# Single-residue edits to a minibinder for bleomycin resistance protein

The target was bleomycin resistance protein from Actinomycetota.

Target sequence: MTETIPILPSADLDVTARFWERFGFTTRGRWDEYLVLRHEDLAIELHFWLDATVDRWTNDVACYVRFPDPEAARACHAQWSRAEVPEPAVLSSPRDEPWGATEFHVIDLHGNLVRVGGFPAA

Starting binder sequence: SLIEEYVREMLEKKDEELDSYDLWRVKRAMRRVFEKEPEKIKEFYEKAKSGNVKFIIEYLAER

In silico complex, binder last:
């Protein structure tokens, strides 16, 4: 299966790895300027490249993780909400949208926005 | 501009009316406005009703 994988900036790859490990991600690869994290159970993969200039207040990089249905997105949120999220990072509450989707988001320590949603079948 | 109109709407909101996604979006929008029109920094700071938005404006002004 072909995949598209986001590459997000990080000012400190070890800090980033520790943050996402709270949600069950594990390090699949770690190099001087590149990090590969994967959540094996949810089949989510995120890459990061070292960018010493990134900070949470000016970062405007985002990606979207789409689950096959709203229930899967809620299950993801239920799993991730068990972790303590350090300030100023965010794990939002899930919301049901008028078009039937369930969505939430994570803002990590470097200001990357990871939106998560699940849509009803067409 | 539509970006500036959005920012001005957000400036009217208090902290309890702005969630983390709202703040993420408005910081992005304000950065774009200030990039082109830095003279608006003081105006937006004085108009902002949210302490979180004021903090973001201060941060962007010093960077």
């Amino acid at each position: 299966m072909t995949e598209t994988i986001p590459i997000l900036p990080s000012a400190d790859l070890d800090v980033t790895a520790r943050f996402w490990e709270r949600f069950g991600f594990t390090t699949r690869g770690r190099w001087d300027e590149y990090l590969v994290l994967r959540h094996e159970d949810l089949a989510i993969e995120l890459h990061f490249w070292l960018d010493a200039t990134v900070d949470r207040w000016t970062n405007d990089v985002a990606c979207y993780v789409r689950f096959p249905d709203p229930e899967a997105a809620r299950a993801c949120h239920a799993q991730w909400s068990r972790a303590e999220v350090p300030e100023p990072a965010v794990l939002s509450s899930p919301r049901d949208e008028p078009w039937g989707a369930t969505e939430f988001h994570v803002i990590d320590l470097h200001g990357n926005l990871v939106r998560v949603g699940g849509f009803p079948a067409a | 501009s539509l970006i500036e109109e959005y920012v001005r709407e957000m400036l009217e909101k208090k902290d309890e009316e702005l969630d983390s996604y709202d703040l993420w979006r408005v910081k992005r929008a304000m950065r774009r406005v200030f990039e082109k029109e830095p003279e608006k920094i003081k105006e937006f700071y004085e108009k902002a009703k949210s302490g979180n938005v004021k903090f973001i404006i201060e941060y962007l002004a010093e960077r």

All structures and effects on binding are computed estimates, plausible but not measured.

## 1. Design S20F

In our computational screen, S20F in binder helix 2 was predicted to weaken binding. Neither the starting design nor this bulkier variant could be placed reliably on the target, so contacts could not explain the result. The starting design remained the template for the next edit.

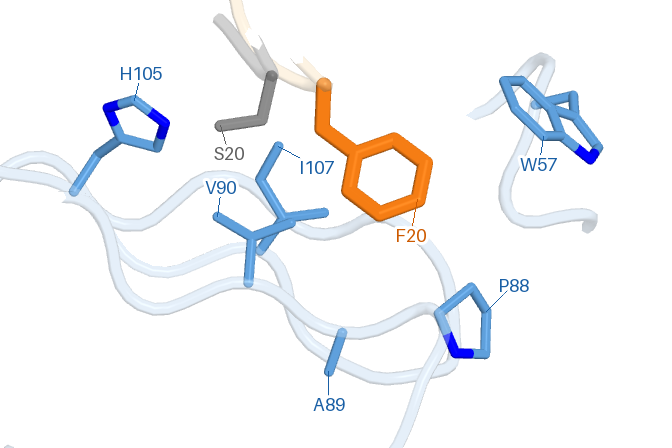
S20F, with the old side chain in gray, the new one in orange, and target residues including V90, H105 and I107 in blue. These views use one predicted model apiece and draw its polar contacts as dashes; some don't hold up in repeat predictions, and the text doesn't count them.

## 2. Design Y59K

The Y59K edit in helix 4 boosted predicted affinity for the target. The previously uncertain complex became well defined, with binder K59 lying against target W57. Lysine's flexible hydrocarbon stem may have fitted this loop tryptophan better than a rigid ring. This design became the template.

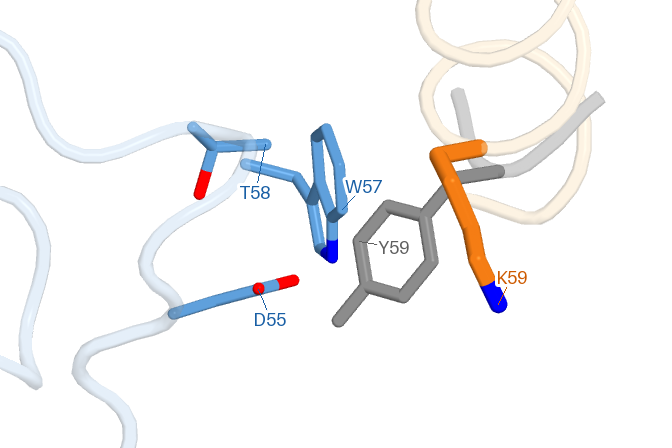
Y59K beside target D55, W57 and T58.

## 3. Design S20A

As a result of S20A, predicted affinity decreased. In the template, binder S20 touched target V90 and hydrogen-bonded to target H105, whereas the variant had no reliable placement. Alanine lacks only the serine hydroxyl, which suggested that the hydrogen bond mattered. Serine was retained.

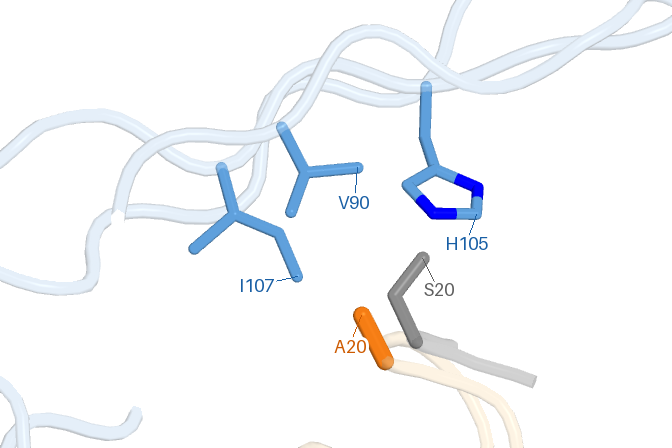
S20A with target V90, H105 and I107.

## 4. Design W24K

W24K in helix 2 was predicted to weaken binding greatly. Binder W24 had rested against target D60, A62, I107 and L113 and hydrogen-bonded to the backbone of target G111. With lysine, the binding mode became uncertain, probably because a slender, charged chain could not cover this partly hydrophobic surface. The edit was dropped.

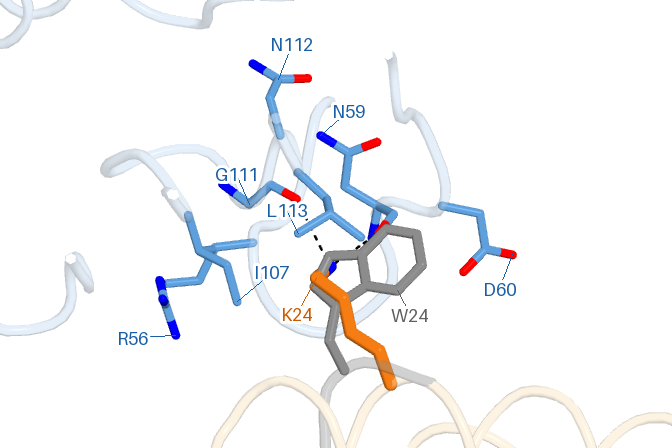
W24K amid target residues including D60, I107, G111 and L113.

## 5. Design K27S

The K27S edit in helix 2 raised modelled affinity and was carried forward. Binder K27 had leaned on target W57 and hydrogen-bonded to the target backbone at R56 and N59; serine bonded to the W57 backbone instead.

Binder R28 gained hydrogen bonds to the target backbone at R56 and W57 and settled against W57, but lost its salt bridge to target D60. Binder R31 lost its hydrogen bond to the backbone of target T58. The shorter side chain may have made room for R28 along this loop.

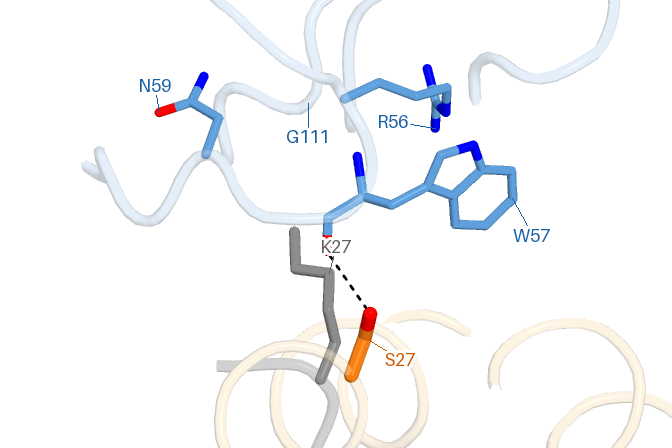
K27S with target R56, W57, N59 and G111.

## 6. Design W24Y

With W24Y, predicted affinity fell sharply, and the template was kept. Tyrosine still touched target I107 and L113 but lacked tryptophan's contact with target D60 and hydrogen bond to target G111. Packing was also lost between binder Y21 and target R115, and between binder R28 and target W57. Aromatic character alone seemed insufficient without the indole's breadth and NH donor.

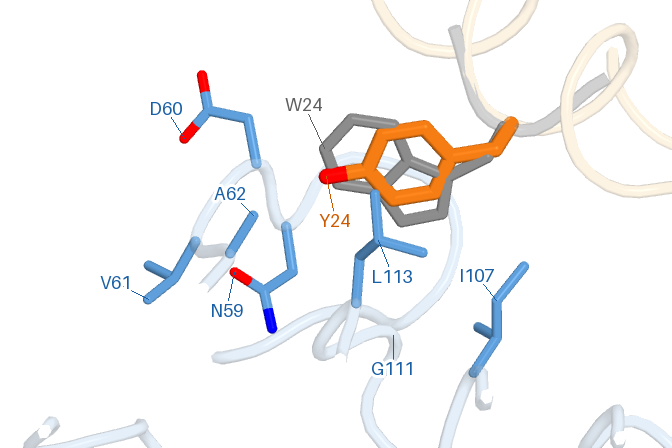
W24Y near target D60, I107, G111 and L113.

## 7. Design R28Y

In our screen, R28Y in helix 2 was predicted to weaken binding severely. Binder R28 had hydrogen-bonded to the target backbone at R56, W57, N59 and G111 while contacting target W57, T58 and D60. The variant gave no dependable complex and was discarded. Tyrosine presumably could not replace a guanidinium group, which can donate to several backbone carbonyls at once.

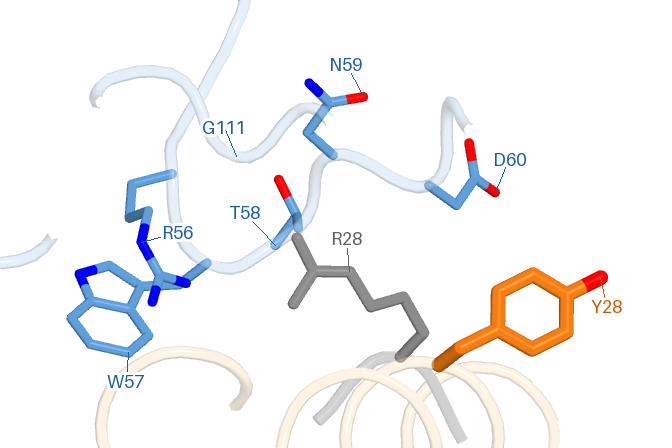
R28Y with target residues R56 to D60 and G111.

## 8. Design D19I

The D19I edit, in the binder loop before helix 2, strongly compromised predicted affinity. Binder D19 had formed a salt bridge with target R95, which nonpolar isoleucine cannot do. Losing that charge pair may explain why the variant's position on the target was unresolved. Aspartate was retained.

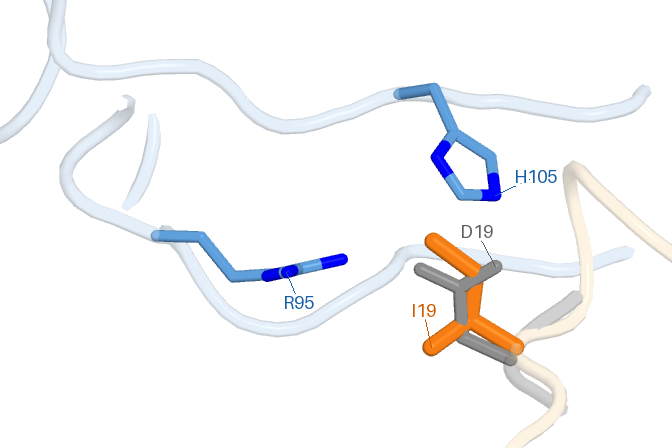
D19I beside target R95 and H105.

## 9. Design Y21L

As a result of Y21L in helix 2, computed affinity increased. Binder Y21 had contacted target L113 and R115 and hydrogen-bonded through its own backbone to target H105. Leucine kept only the L113 contact. A compact aliphatic group may have suited that hydrophobic neighbor, although the contacts alone did not explain the gain. This design became the template.

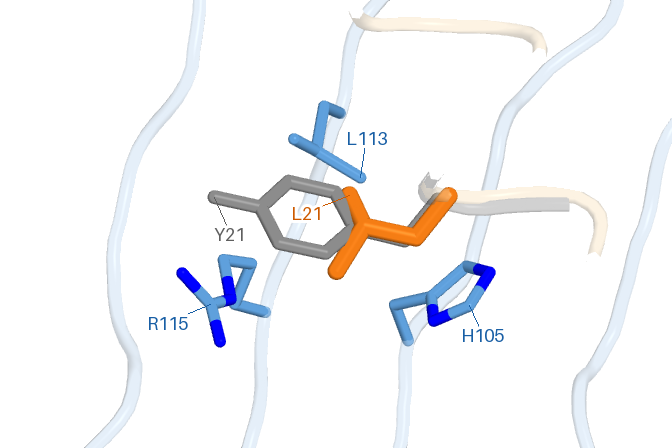
Y21L with target H105, L113 and R115.

## 10. Design S20M

S20M was predicted to weaken binding greatly and was not kept. Serine had engaged target V90 and H105, but methionine left the complex ill defined. Since phenylalanine and alanine had also scored worse, the position appeared to need a small side chain able to hydrogen-bond to H105.

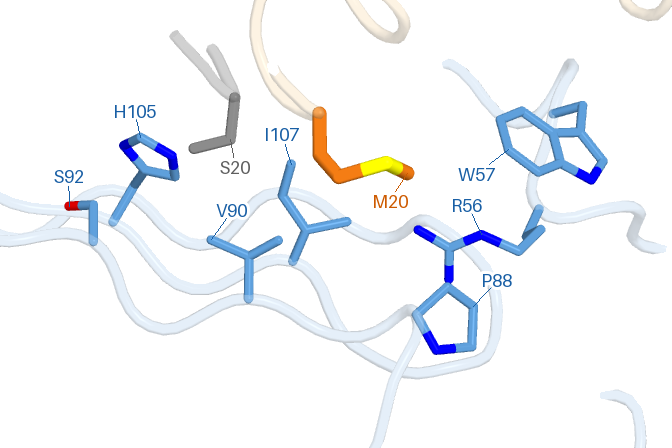
S20M among target residues including V90, S92, H105 and I107.

## 11. Design R63N

The R63N edit at the binder's C terminus largely spared predicted affinity. Arginine had lain against target D55 and formed a salt bridge with it, whereas asparagine only grazed it. This terminal charge pair apparently contributed little. The template was unchanged.

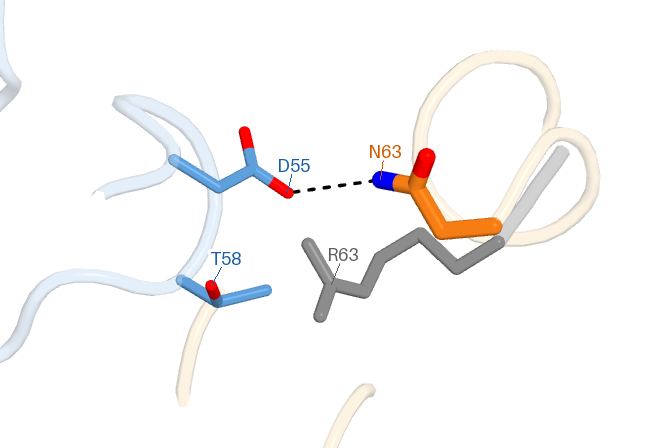
R63N beside target D55 and T58.

## 12. Design K59W

Following K59W, modelled affinity decreased, so lysine stayed. Tryptophan preserved the contact with target W57 and added packing and a hydrogen bond with target D55. These contacts did not explain the decline, though tyrosine, another aromatic residue, had also fared worse than lysine here.

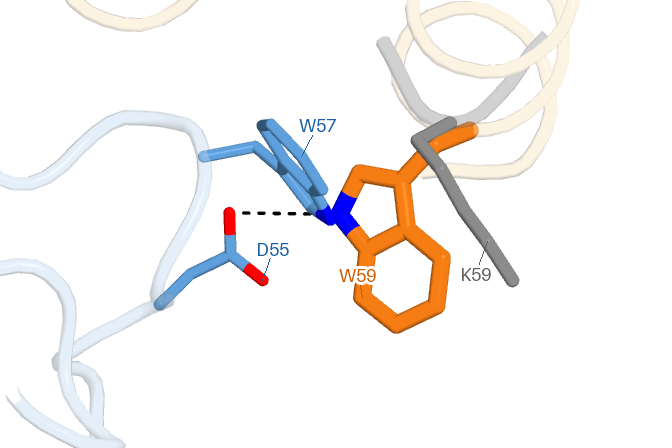
K59W with target D55 and W57.

## 13. Design R32N

In our computational screen, R32N in helix 2 was predicted to leave binding about the same. Binder R32 had formed a salt bridge with target D60, while asparagine made no persistent target contact. The bridge therefore seemed dispensable, but the edit was not adopted.

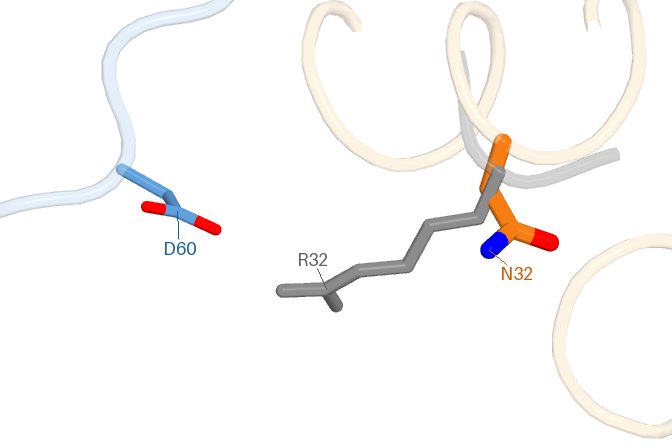
R32N beside target D60.

## 14. Design R31A

The R31A edit in helix 2 boosted predicted affinity and entered the template. In the preceding template, binder R31 touched target T58 and was again hydrogen-bonded to its backbone. Alanine kept the contact without the bond, and binder L60 now reached target W57. Removing the long side chain may have allowed a closer fit against this loop.

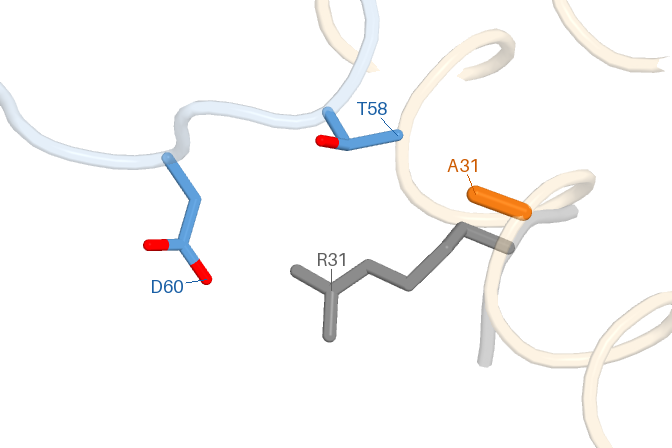
R31A with target T58 and D60.

## 15. Design A61I

After A61I in helix 4, predicted affinity held roughly steady. Neither residue engaged the target consistently. Contacts of binder A31 with target T58 and binder L60 with target W57 disappeared at no evident cost. The template stayed as it was.

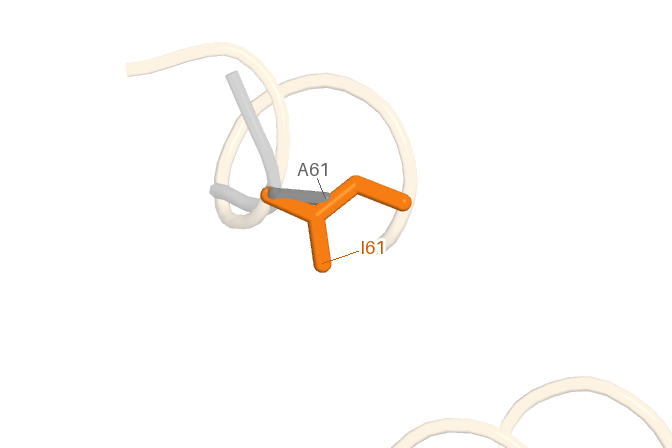
A61I, with no target residue near enough to be drawn.

## 16. Design R25P

R25P in helix 2 was predicted to weaken binding and was set aside. Binder R25 had sat near the like-charged target R115; proline made no lasting target contact. Binder L21 gained contacts with target H105 and R115, and binder W24 with target V61, but binder A31 and L60 parted from target T58 and W57, respectively. Proline may have distorted the helix, outweighing any relief of repulsion.

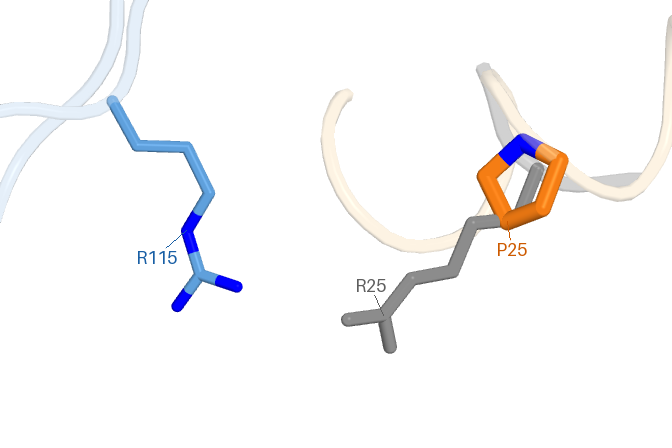
R25P beside target R115.

## 17. Design R32K

The R32K edit essentially spared computed affinity. Lysine preserved the positive charge but only brushed target D60, with which arginine had formed a salt bridge. As with asparagine, this suggested a tolerant position. The template kept arginine.

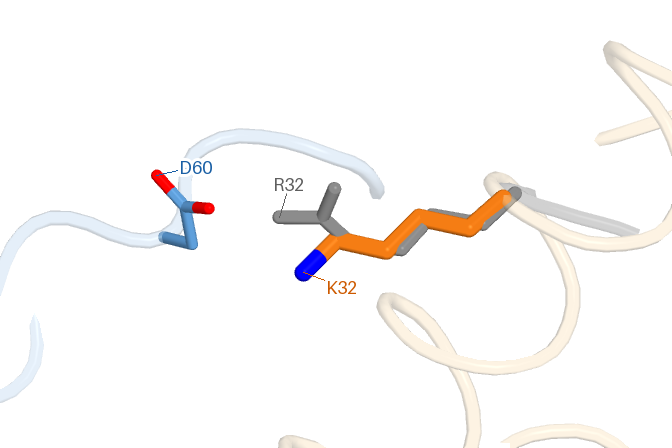
R32K with target D60.

## 18. Design A31V

As a result of A31V, predicted affinity decreased, and alanine was retained. Both residues touched target T58, so the contacts did not distinguish them. Alanine's advantage over both valine and arginine suggested limited room at this position.

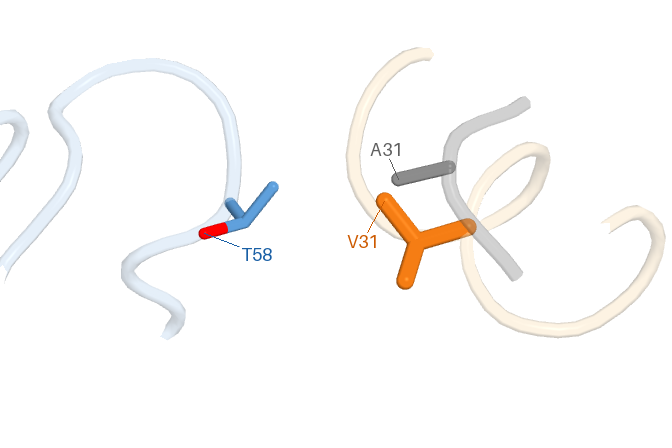
A31V beside target T58.

## What the predictions favored

Design 14, carrying Y21L, K27S, R31A and Y59K, was the best overall. It had a confidently modelled interface and was predicted to bind far better than the start.

Final binder sequence: SLIEEYVREMLEKKDEELDSLDLWRVSRAMARVFEKEPEKIKEFYEKAKSGNVKFIIEKLAER

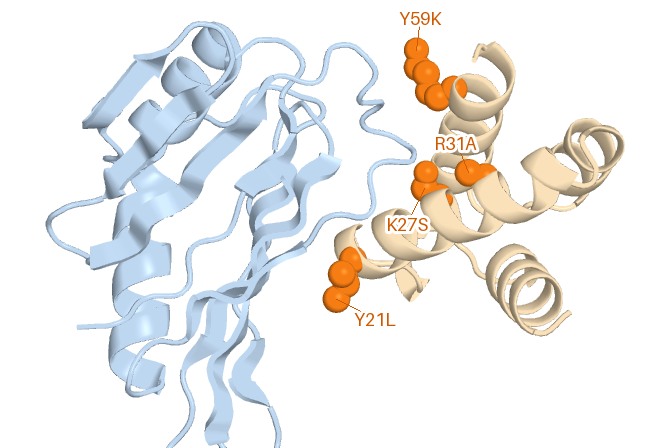
The final complex, with the target in pale blue, the binder in pale orange, and side chains differing from the start as orange spheres.

The predictions favored an interface carried by binder positions 19, 20, 24 and 28. These called for an aspartate to pair with target R95, a serine to hydrogen-bond to target H105, a tryptophan to cover target I107 and L113 while bonding to G111, and an arginine to engage the target backbone around W57.

Around this core, the preferred binder had leucine at 21 against target L113, small residues at 27 and 31 facing target W57 and T58, and lysine at 59, which joined binder F55, I56 and L60 around target W57. Binder positions 32, 61 and 63 tolerated the edits tried. The predictions argued against replacing the core residues, placing aromatics at 59, enlarging residue 31 or introducing proline into helix 2.